User: The target is the HNH/Endo VII superfamily nuclease toxins domain-containing protein from Rotaria sordida.

Target sequence: MCGRKSRPDTDKPTFNNKADTSSTYRSEALNKAKDANGIARAQSPKSTTYVPEIRHGSPTGNKLRQYGYASQTGGSVTIRQDPATKYPDGESQKPHFNAGQTDEKLDQHHYFEKTNKK

Starting minibinder: SLEDEVEEIVEDHPGLFLEFMREQGIPPRLPSAREARRMGLPFAEWFLKNGPDDVKEMIAKLRAAQ

Backbone model:
């Protein structure tokens, strides 16, 4: 992967570019995150929490929505919605869902541009 | 707004919404969040009042996170 991303909680590249997706709408991005992790599109989260956004070891004051799912492949999957972010070098990241196995890094990114189909 | 909150809940919890609608005798189909929003405030108020208790908790959590 050739893209540069500044994510404070992810420091090791993986083969995650095959799991990264882009969609026009938030609902499509969430569905793609489910597809990539063995979750049926009609499946609701088994848990919803709001976790503090942490940057450089400190809370920003924002809360991020985090969903837990049971995966059809076994185990648990976590999907967290992150807001659009501007990096210190001026580059920006579109809003997205971070996804992965609950005990691992959430290194999949499922980007979207719009929150509603209007 | 309540309409926005309900739209997002329906979008993110499709199975919960479909199961609840089936239990209410309403034809079971997967409504889009857009359809819920198009029905407006009356639907949002009805779903908050008559829907699963989880919906009230979800809205309370959403508002507390803001």

Advisor: All structures and binding changes discussed here are computed predictions, not experimental observations.

User: What does Glu11Lys + Asp12Asn do to the binder?

Advisor: It is predicted to impair binding. Both mutations remove negative charge from helix 1, but neither the starting design nor this variant can be placed reliably on the target, so no contacts explain the result.

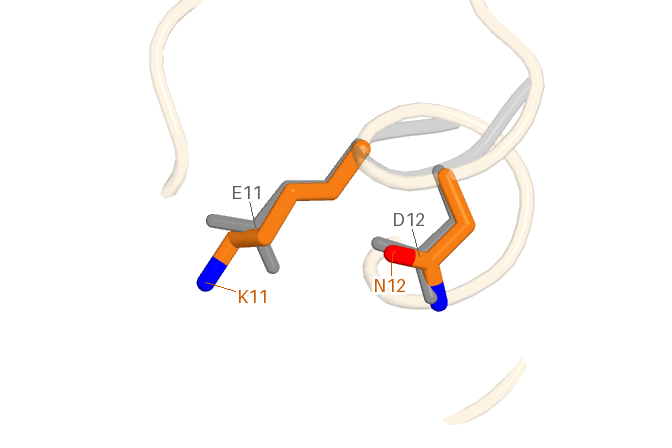
Glu11Lys + Asp12Asn, with the old binder laid onto the new pose and no target residue near enough to draw; close-ups show old side chains in gray, new ones in orange and target residues in blue. Each close-up shows one of several predicted models, with close polar atoms joined by dashes; the description keeps to bonds found in a majority of the models.

User: And Glu8Gln + His13Phe?

Advisor: The predicted effect is positive, and this becomes the parent sequence. A credible pose appears: Gln8 in helix 1 rests against target Arg26 and hydrogen-bonds to target Arg65, while Phe13, in the following loop, packs against target Pro45 and Tyr67. Those rings plausibly suit a nonpolar aromatic partner, though both mutations could contribute.

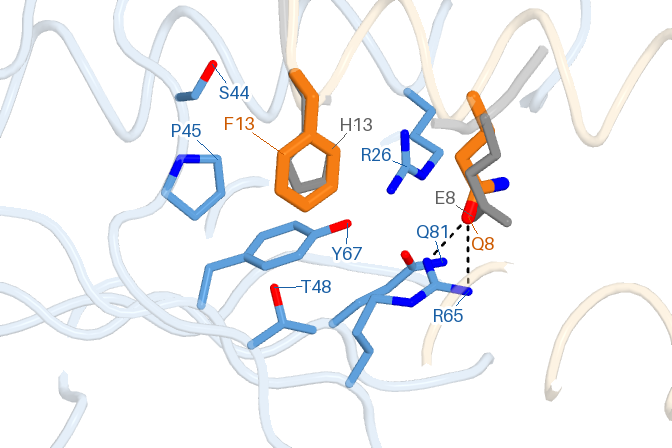
Glu8Gln + His13Phe, with target Arg26, Pro45, Arg65 and Tyr67.

User: What about Leu16His, in helix 2?

Advisor: It is predicted to boost binding greatly and is carried forward. Leucine only grazes target Ser44, whereas histidine hydrogen-bonds to it through both backbone and side chain, probably a better match for this polar spot. Binder Glu7 also gains a bond to target Asn116 and binder Pro14 meets target Gln43, although Gln8 loses its Arg65 bond and binder Asp54 leaves target Ser47.

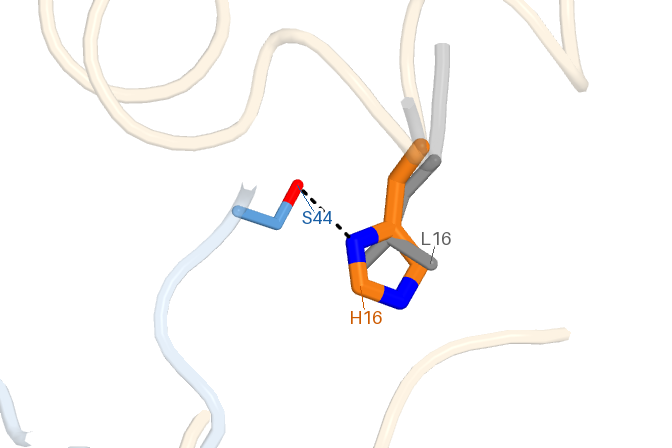
Leu16His, with target Ser44.

User: Suppose the earlier pair is reversed, with Gln8Glu + Phe13His?

Advisor: That is expected to hurt badly, so the parent sequence stands. Glu8 forms salt bridges with target Arg26 and Arg65, but His13 lies against target Ser44 and Pro45 without reaching Tyr67, and binder Glu7 loses its bond to target Asn116. The added charge pairing apparently cannot compensate.

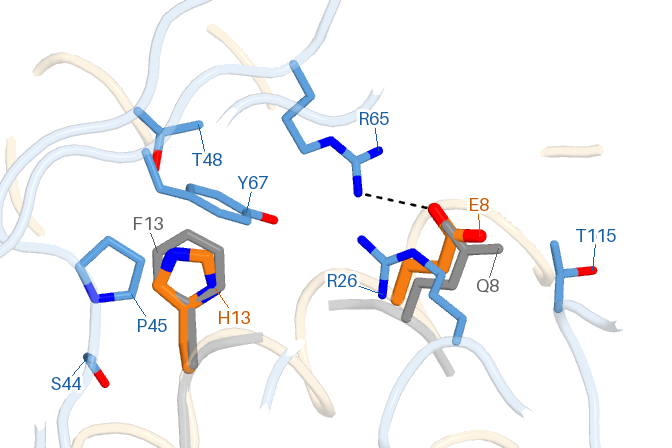
Gln8Glu + Phe13His, with target Arg26, Ser44, Pro45, Arg65 and Tyr67.

User: How does Gly15Trp + His16Lys fare?

Advisor: It is predicted to be very harmful and is dropped. In helix 2, the Gly15 backbone hydrogen-bonds to target Ala42 and Ser44; tryptophan merely brushes them. Lys16 keeps no stable contact, giving up histidine's bonds to Ser44. The close fit along this target loop seems disrupted, by either mutation or both.

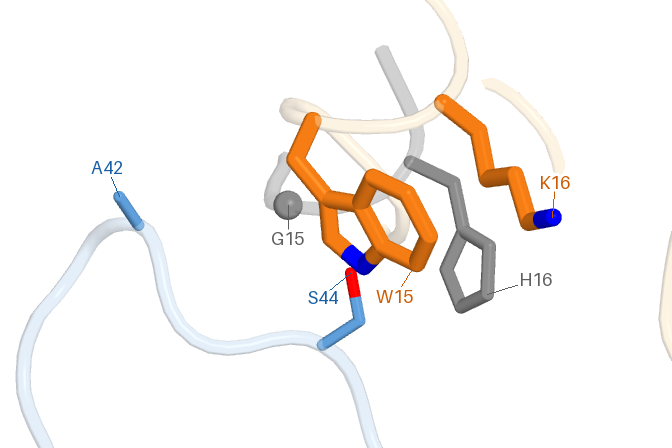
Gly15Trp + His16Lys, with target Ala42 and Ser44.

User: What happens with Gln8Arg?

Advisor: It is predicted to diminish binding, so glutamine stays. Arginine still packs against target Arg26 but brings positive charge close to both Arg26 and Arg65, making repulsion a likely cause. Binder Glu7's bond to target Asn116 also disappears.

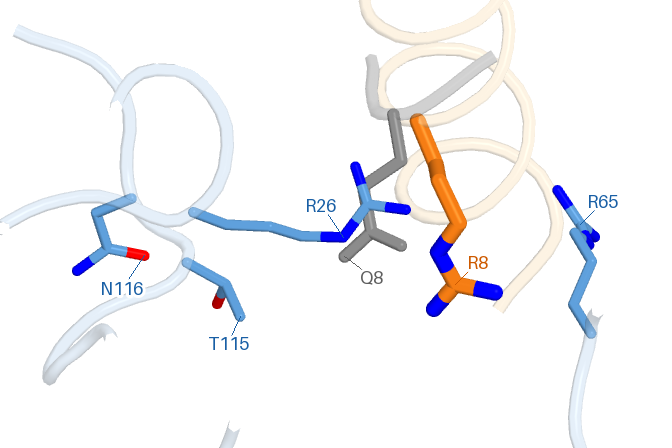
Gln8Arg, with target Arg26, Arg65, Thr115 and Asn116.

User: And Phe13Tyr + Pro14Met?

Advisor: The predicted effect is negative, and neither is kept. Tyr13 preserves the packing against target Pro45 and Tyr67, adding a hydrogen bond to target Thr48. Met14 retains proline's contact with target Ala42 but not Gln43. Proline's rigidity may help shape the start of helix 2, though the two effects cannot be separated.

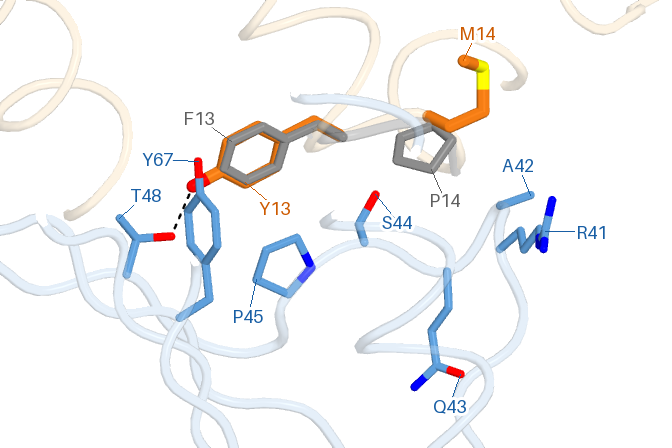
Phe13Tyr + Pro14Met, with target Ala42, Gln43, Pro45, Thr48 and Tyr67.

User: What does Asp4Glu + Glu11Leu do in helix 1?

Advisor: This pair is predicted to improve binding and joins the parent sequence. Glu4, like aspartate before it, hardly reaches target Asn116. Leu11 keeps the packing against target Ser27 but gives up glutamate's salt bridge to target Arg26. These contacts do not explain the gain, although both new residues generally favor helices more than the old ones.

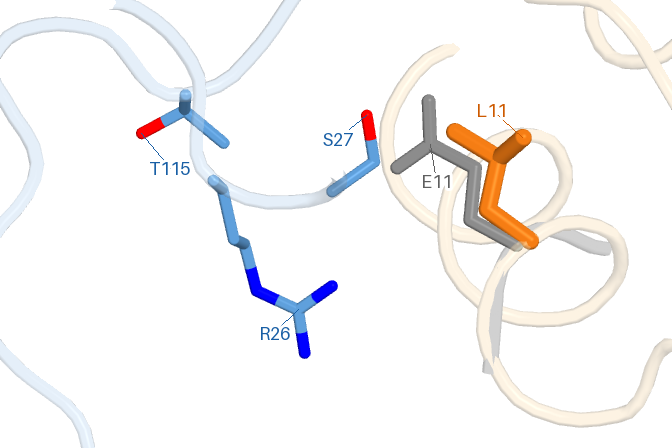
Glu11Leu, with target Arg26, Ser27 and Thr115.

User: What about Phe13His alone?

Advisor: It is predicted to be harmful, so phenylalanine remains. Histidine keeps the contacts with target Ser44 and Pro45 but again misses Tyr67, and binder Leu11 leaves target Ser27. This single mutation supports the inference that position 13 benefits from a larger, less polar ring.

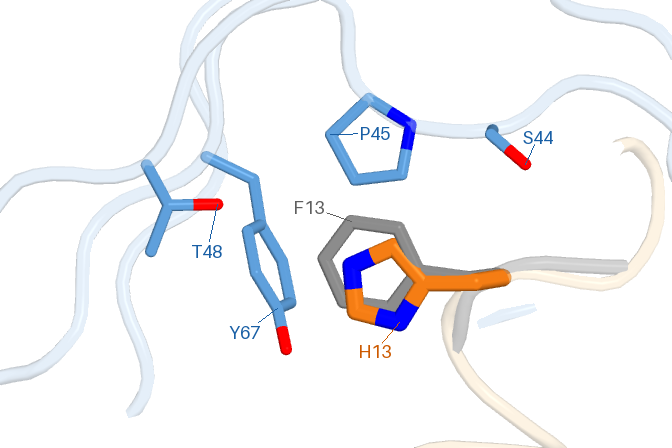
Phe13His, with target Ser44, Pro45, Thr48 and Tyr67.

User: And Val55Thr, in helix 4?

Advisor: It is predicted to be harmless, with no clear gain, and is not adopted. Both similarly shaped side chains only skim target Thr48, so the added hydroxyl seems to matter little. Binder Leu11 loses contact with target Ser27 at no evident cost.

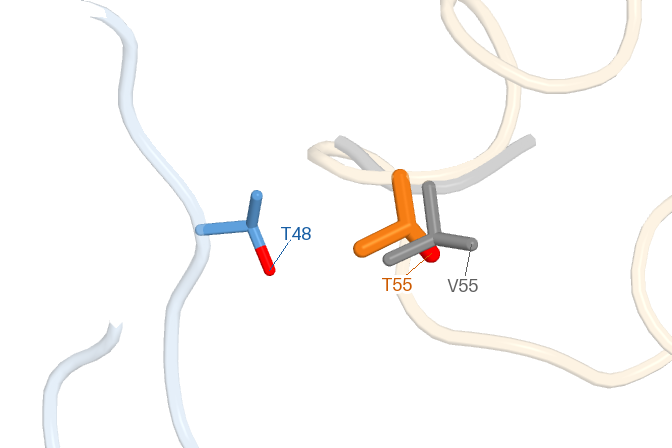
Val55Thr, with target Thr48.

User: How about Pro14Tyr + Asp54Lys?

Advisor: It is predicted to impair binding severely and is discarded. In the parent sequence, Pro14 sits against target Ala42 and Gln43, while Asp54 in helix 4 packs against target Thr48 and hydrogen-bonds to its backbone. The variant has no reliable pose. Added bulk at 14 or reversed charge at 54 could be responsible.

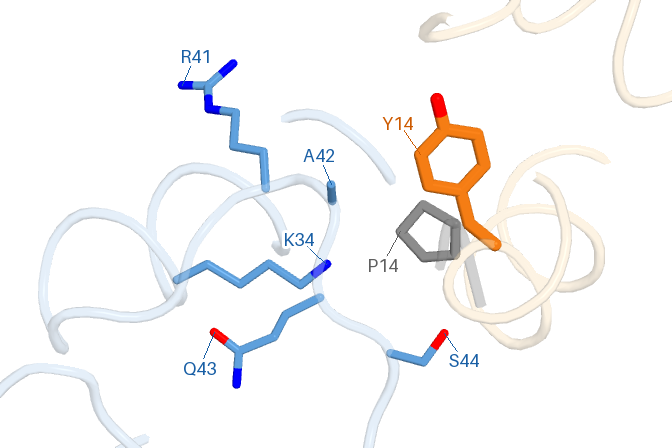
Pro14Tyr, with the variant laid onto the earlier design's pose, beside target Ala42, Gln43 and Ser44.

User: What comes of Leu11Glu + Leu30Lys?

Advisor: The predicted effect is strongly negative, so both leucines stay. Glu11 trades packing against target Ser27 for a salt bridge to target Arg26. Binder loop residue 30 leaves target Ala42 and places a positive charge near target Lys117, while binder Gly15 loses its bond to target Ser44. Repulsion and lost packing may outweigh the salt bridge.

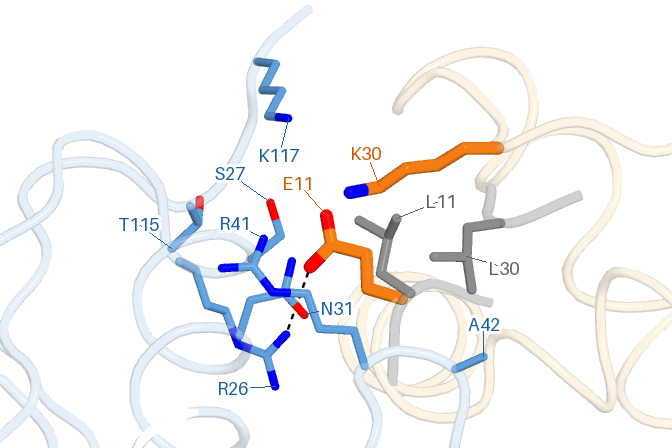
Leu11Glu + Leu30Lys, with target Arg26, Ser27, Ala42 and Lys117.

User: And Pro14Leu + Gly15Tyr?

Advisor: This is expected to hurt greatly and is left behind. No dependable pose remains to show Pro14's packing against target Ala42 and Gln43, or Gly15's backbone bonds to Ala42 and Ser44. Larger side chains may crowd this close approach.

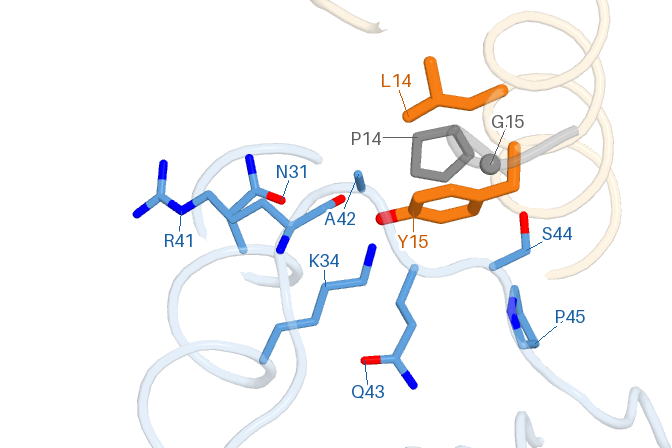
Pro14Leu + Gly15Tyr, with the variant laid onto the earlier design's pose, beside target Ala42, Gln43, Ser44 and Pro45.

User: What does Phe43His do in the binder's helix 3?

Advisor: It is predicted to diminish binding and is not kept. Neither residue makes lasting contact with the target, yet binder Asp54 stops packing against target Thr48. The effect may be indirect, perhaps through the binder's own fold.

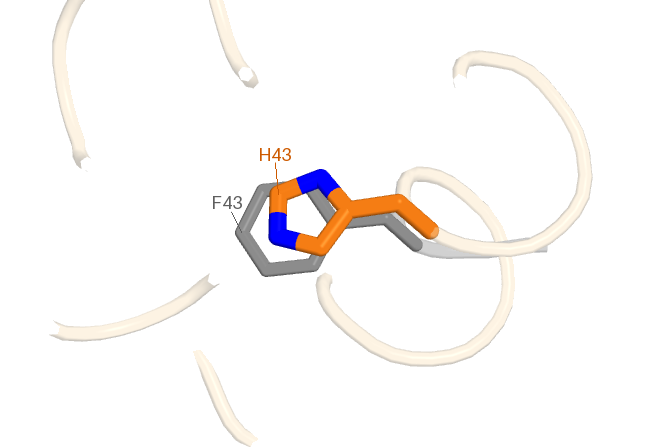
Phe43His, with no target residue near enough to draw.

User: And Leu11Asp + Arg37Phe?

Advisor: The pair is predicted to be very harmful, leaving the parent sequence unchanged. Asp11 still packs against target Ser27, but Phe37 in helix 3 cannot make arginine's hydrogen bond to the backbone of target Lys117. Binder Glu7 also leaves target Asn116. A looser hold on the target's tail may contribute, as may aspartate's poor fit in helices.

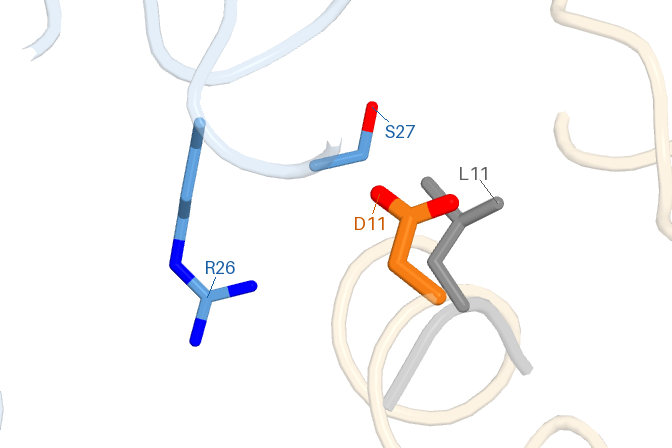
Leu11Asp, with target Arg26 and Ser27.

User: What about Gly15Asn + Met21Lys, both in helix 2?

Advisor: It is predicted to be helpful and is adopted. Asn15 keeps glycine's backbone bonds to target Ala42 and Ser44, and its small polar side chain now packs against Ala42 and hydrogen-bonds to that residue's backbone. Binder Leu11 and Pro14 lose touch with target Ser27 and Gln43, respectively. Position 21 has no stable target contact before or after, so asparagine is the more visible explanation, though it is not tested alone.

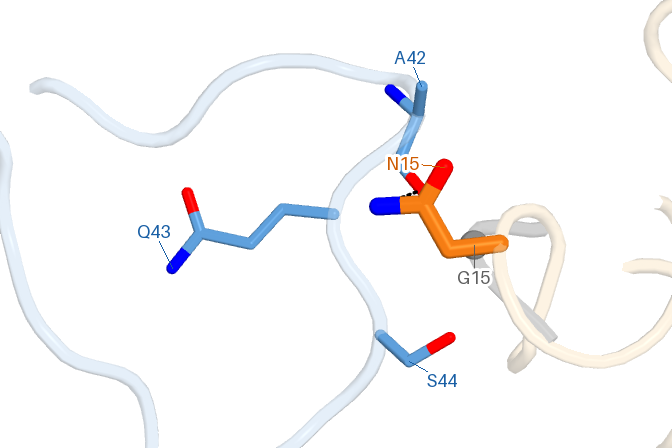
Gly15Asn, with target Ala42, Gln43 and Ser44.

User: And Asp12Ser + Asp54Asn?

Advisor: The predicted effect is strongly negative, and both aspartates stay. In the parent sequence, Asp12 in helix 1 forms salt bridges with target Arg26 and Arg65, hydrogen-bonds to target Tyr67 and packs against it and target Leu30. Asp54 holds target Thr48. The variant has no trustworthy pose. Losing the charge at 12 is a plausible cause, but position 54 changes too.

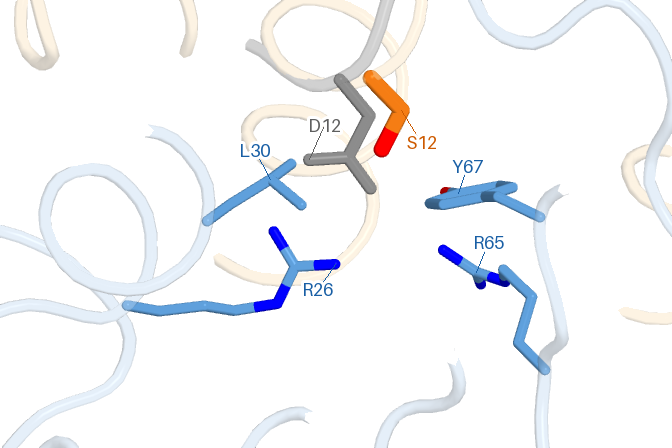
Asp12Ser, with the variant laid onto the earlier design's pose, beside target Arg26, Leu30, Arg65 and Tyr67.

User: Which design is best overall?

Advisor: The one carrying Asp4Glu + Glu8Gln + Glu11Leu + His13Phe + Gly15Asn + Leu16His + Met21Lys. It is predicted to bind far better than the start, with a confidently modelled interface.

Final sequence: SLEEEVEQIVLDFPNHFLEFKREQGIPPRLPSAREARRMGLPFAEWFLKNGPDDVKEMIAKLRAAQ

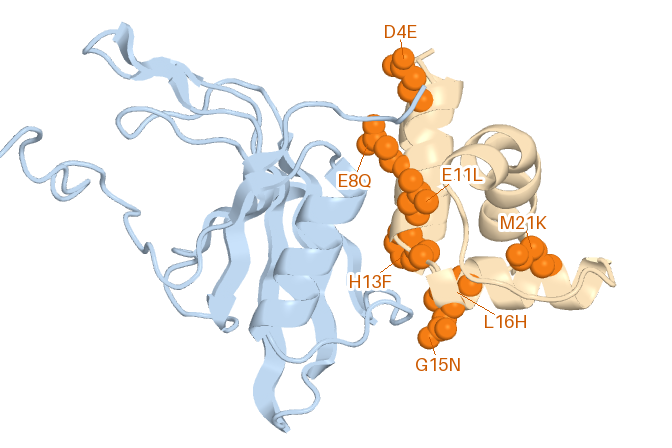
The final complex, with the target in pale blue, the binder in pale orange and side chains that differ from the start as orange spheres.

User: What does this target want from a binder?

Advisor: The predictions favor an interface centered on binder positions 12 to 16. Asp12 pairs with target Arg26 and Arg65, supported by Glu5 and neutral Gln8. Phe13 offers a nonpolar ring to target Pro45 and Tyr67. Compact Pro14, small polar Asn15 and hydrogen-bonding His16 follow the target loop from Ala42 to Ser44. Around this center, binder Leu30 packs against target Ala42, Arg37 bonds to the backbone of the target's tail, Asp54 holds target Thr48, and Met58 rests against target Tyr50 and Arg65.

Single mutations argue against arginine at 8 and histidine at 13 or 43. Paired mutations suggest, less firmly, avoiding bulk at 14 and 15, lysine at 16 or 30, and loss of Asp12, Arg37 or Asp54. An extra salt bridge is no guarantee: the predictions favor the designs with Gln8 and Leu11 over those tried with glutamate there.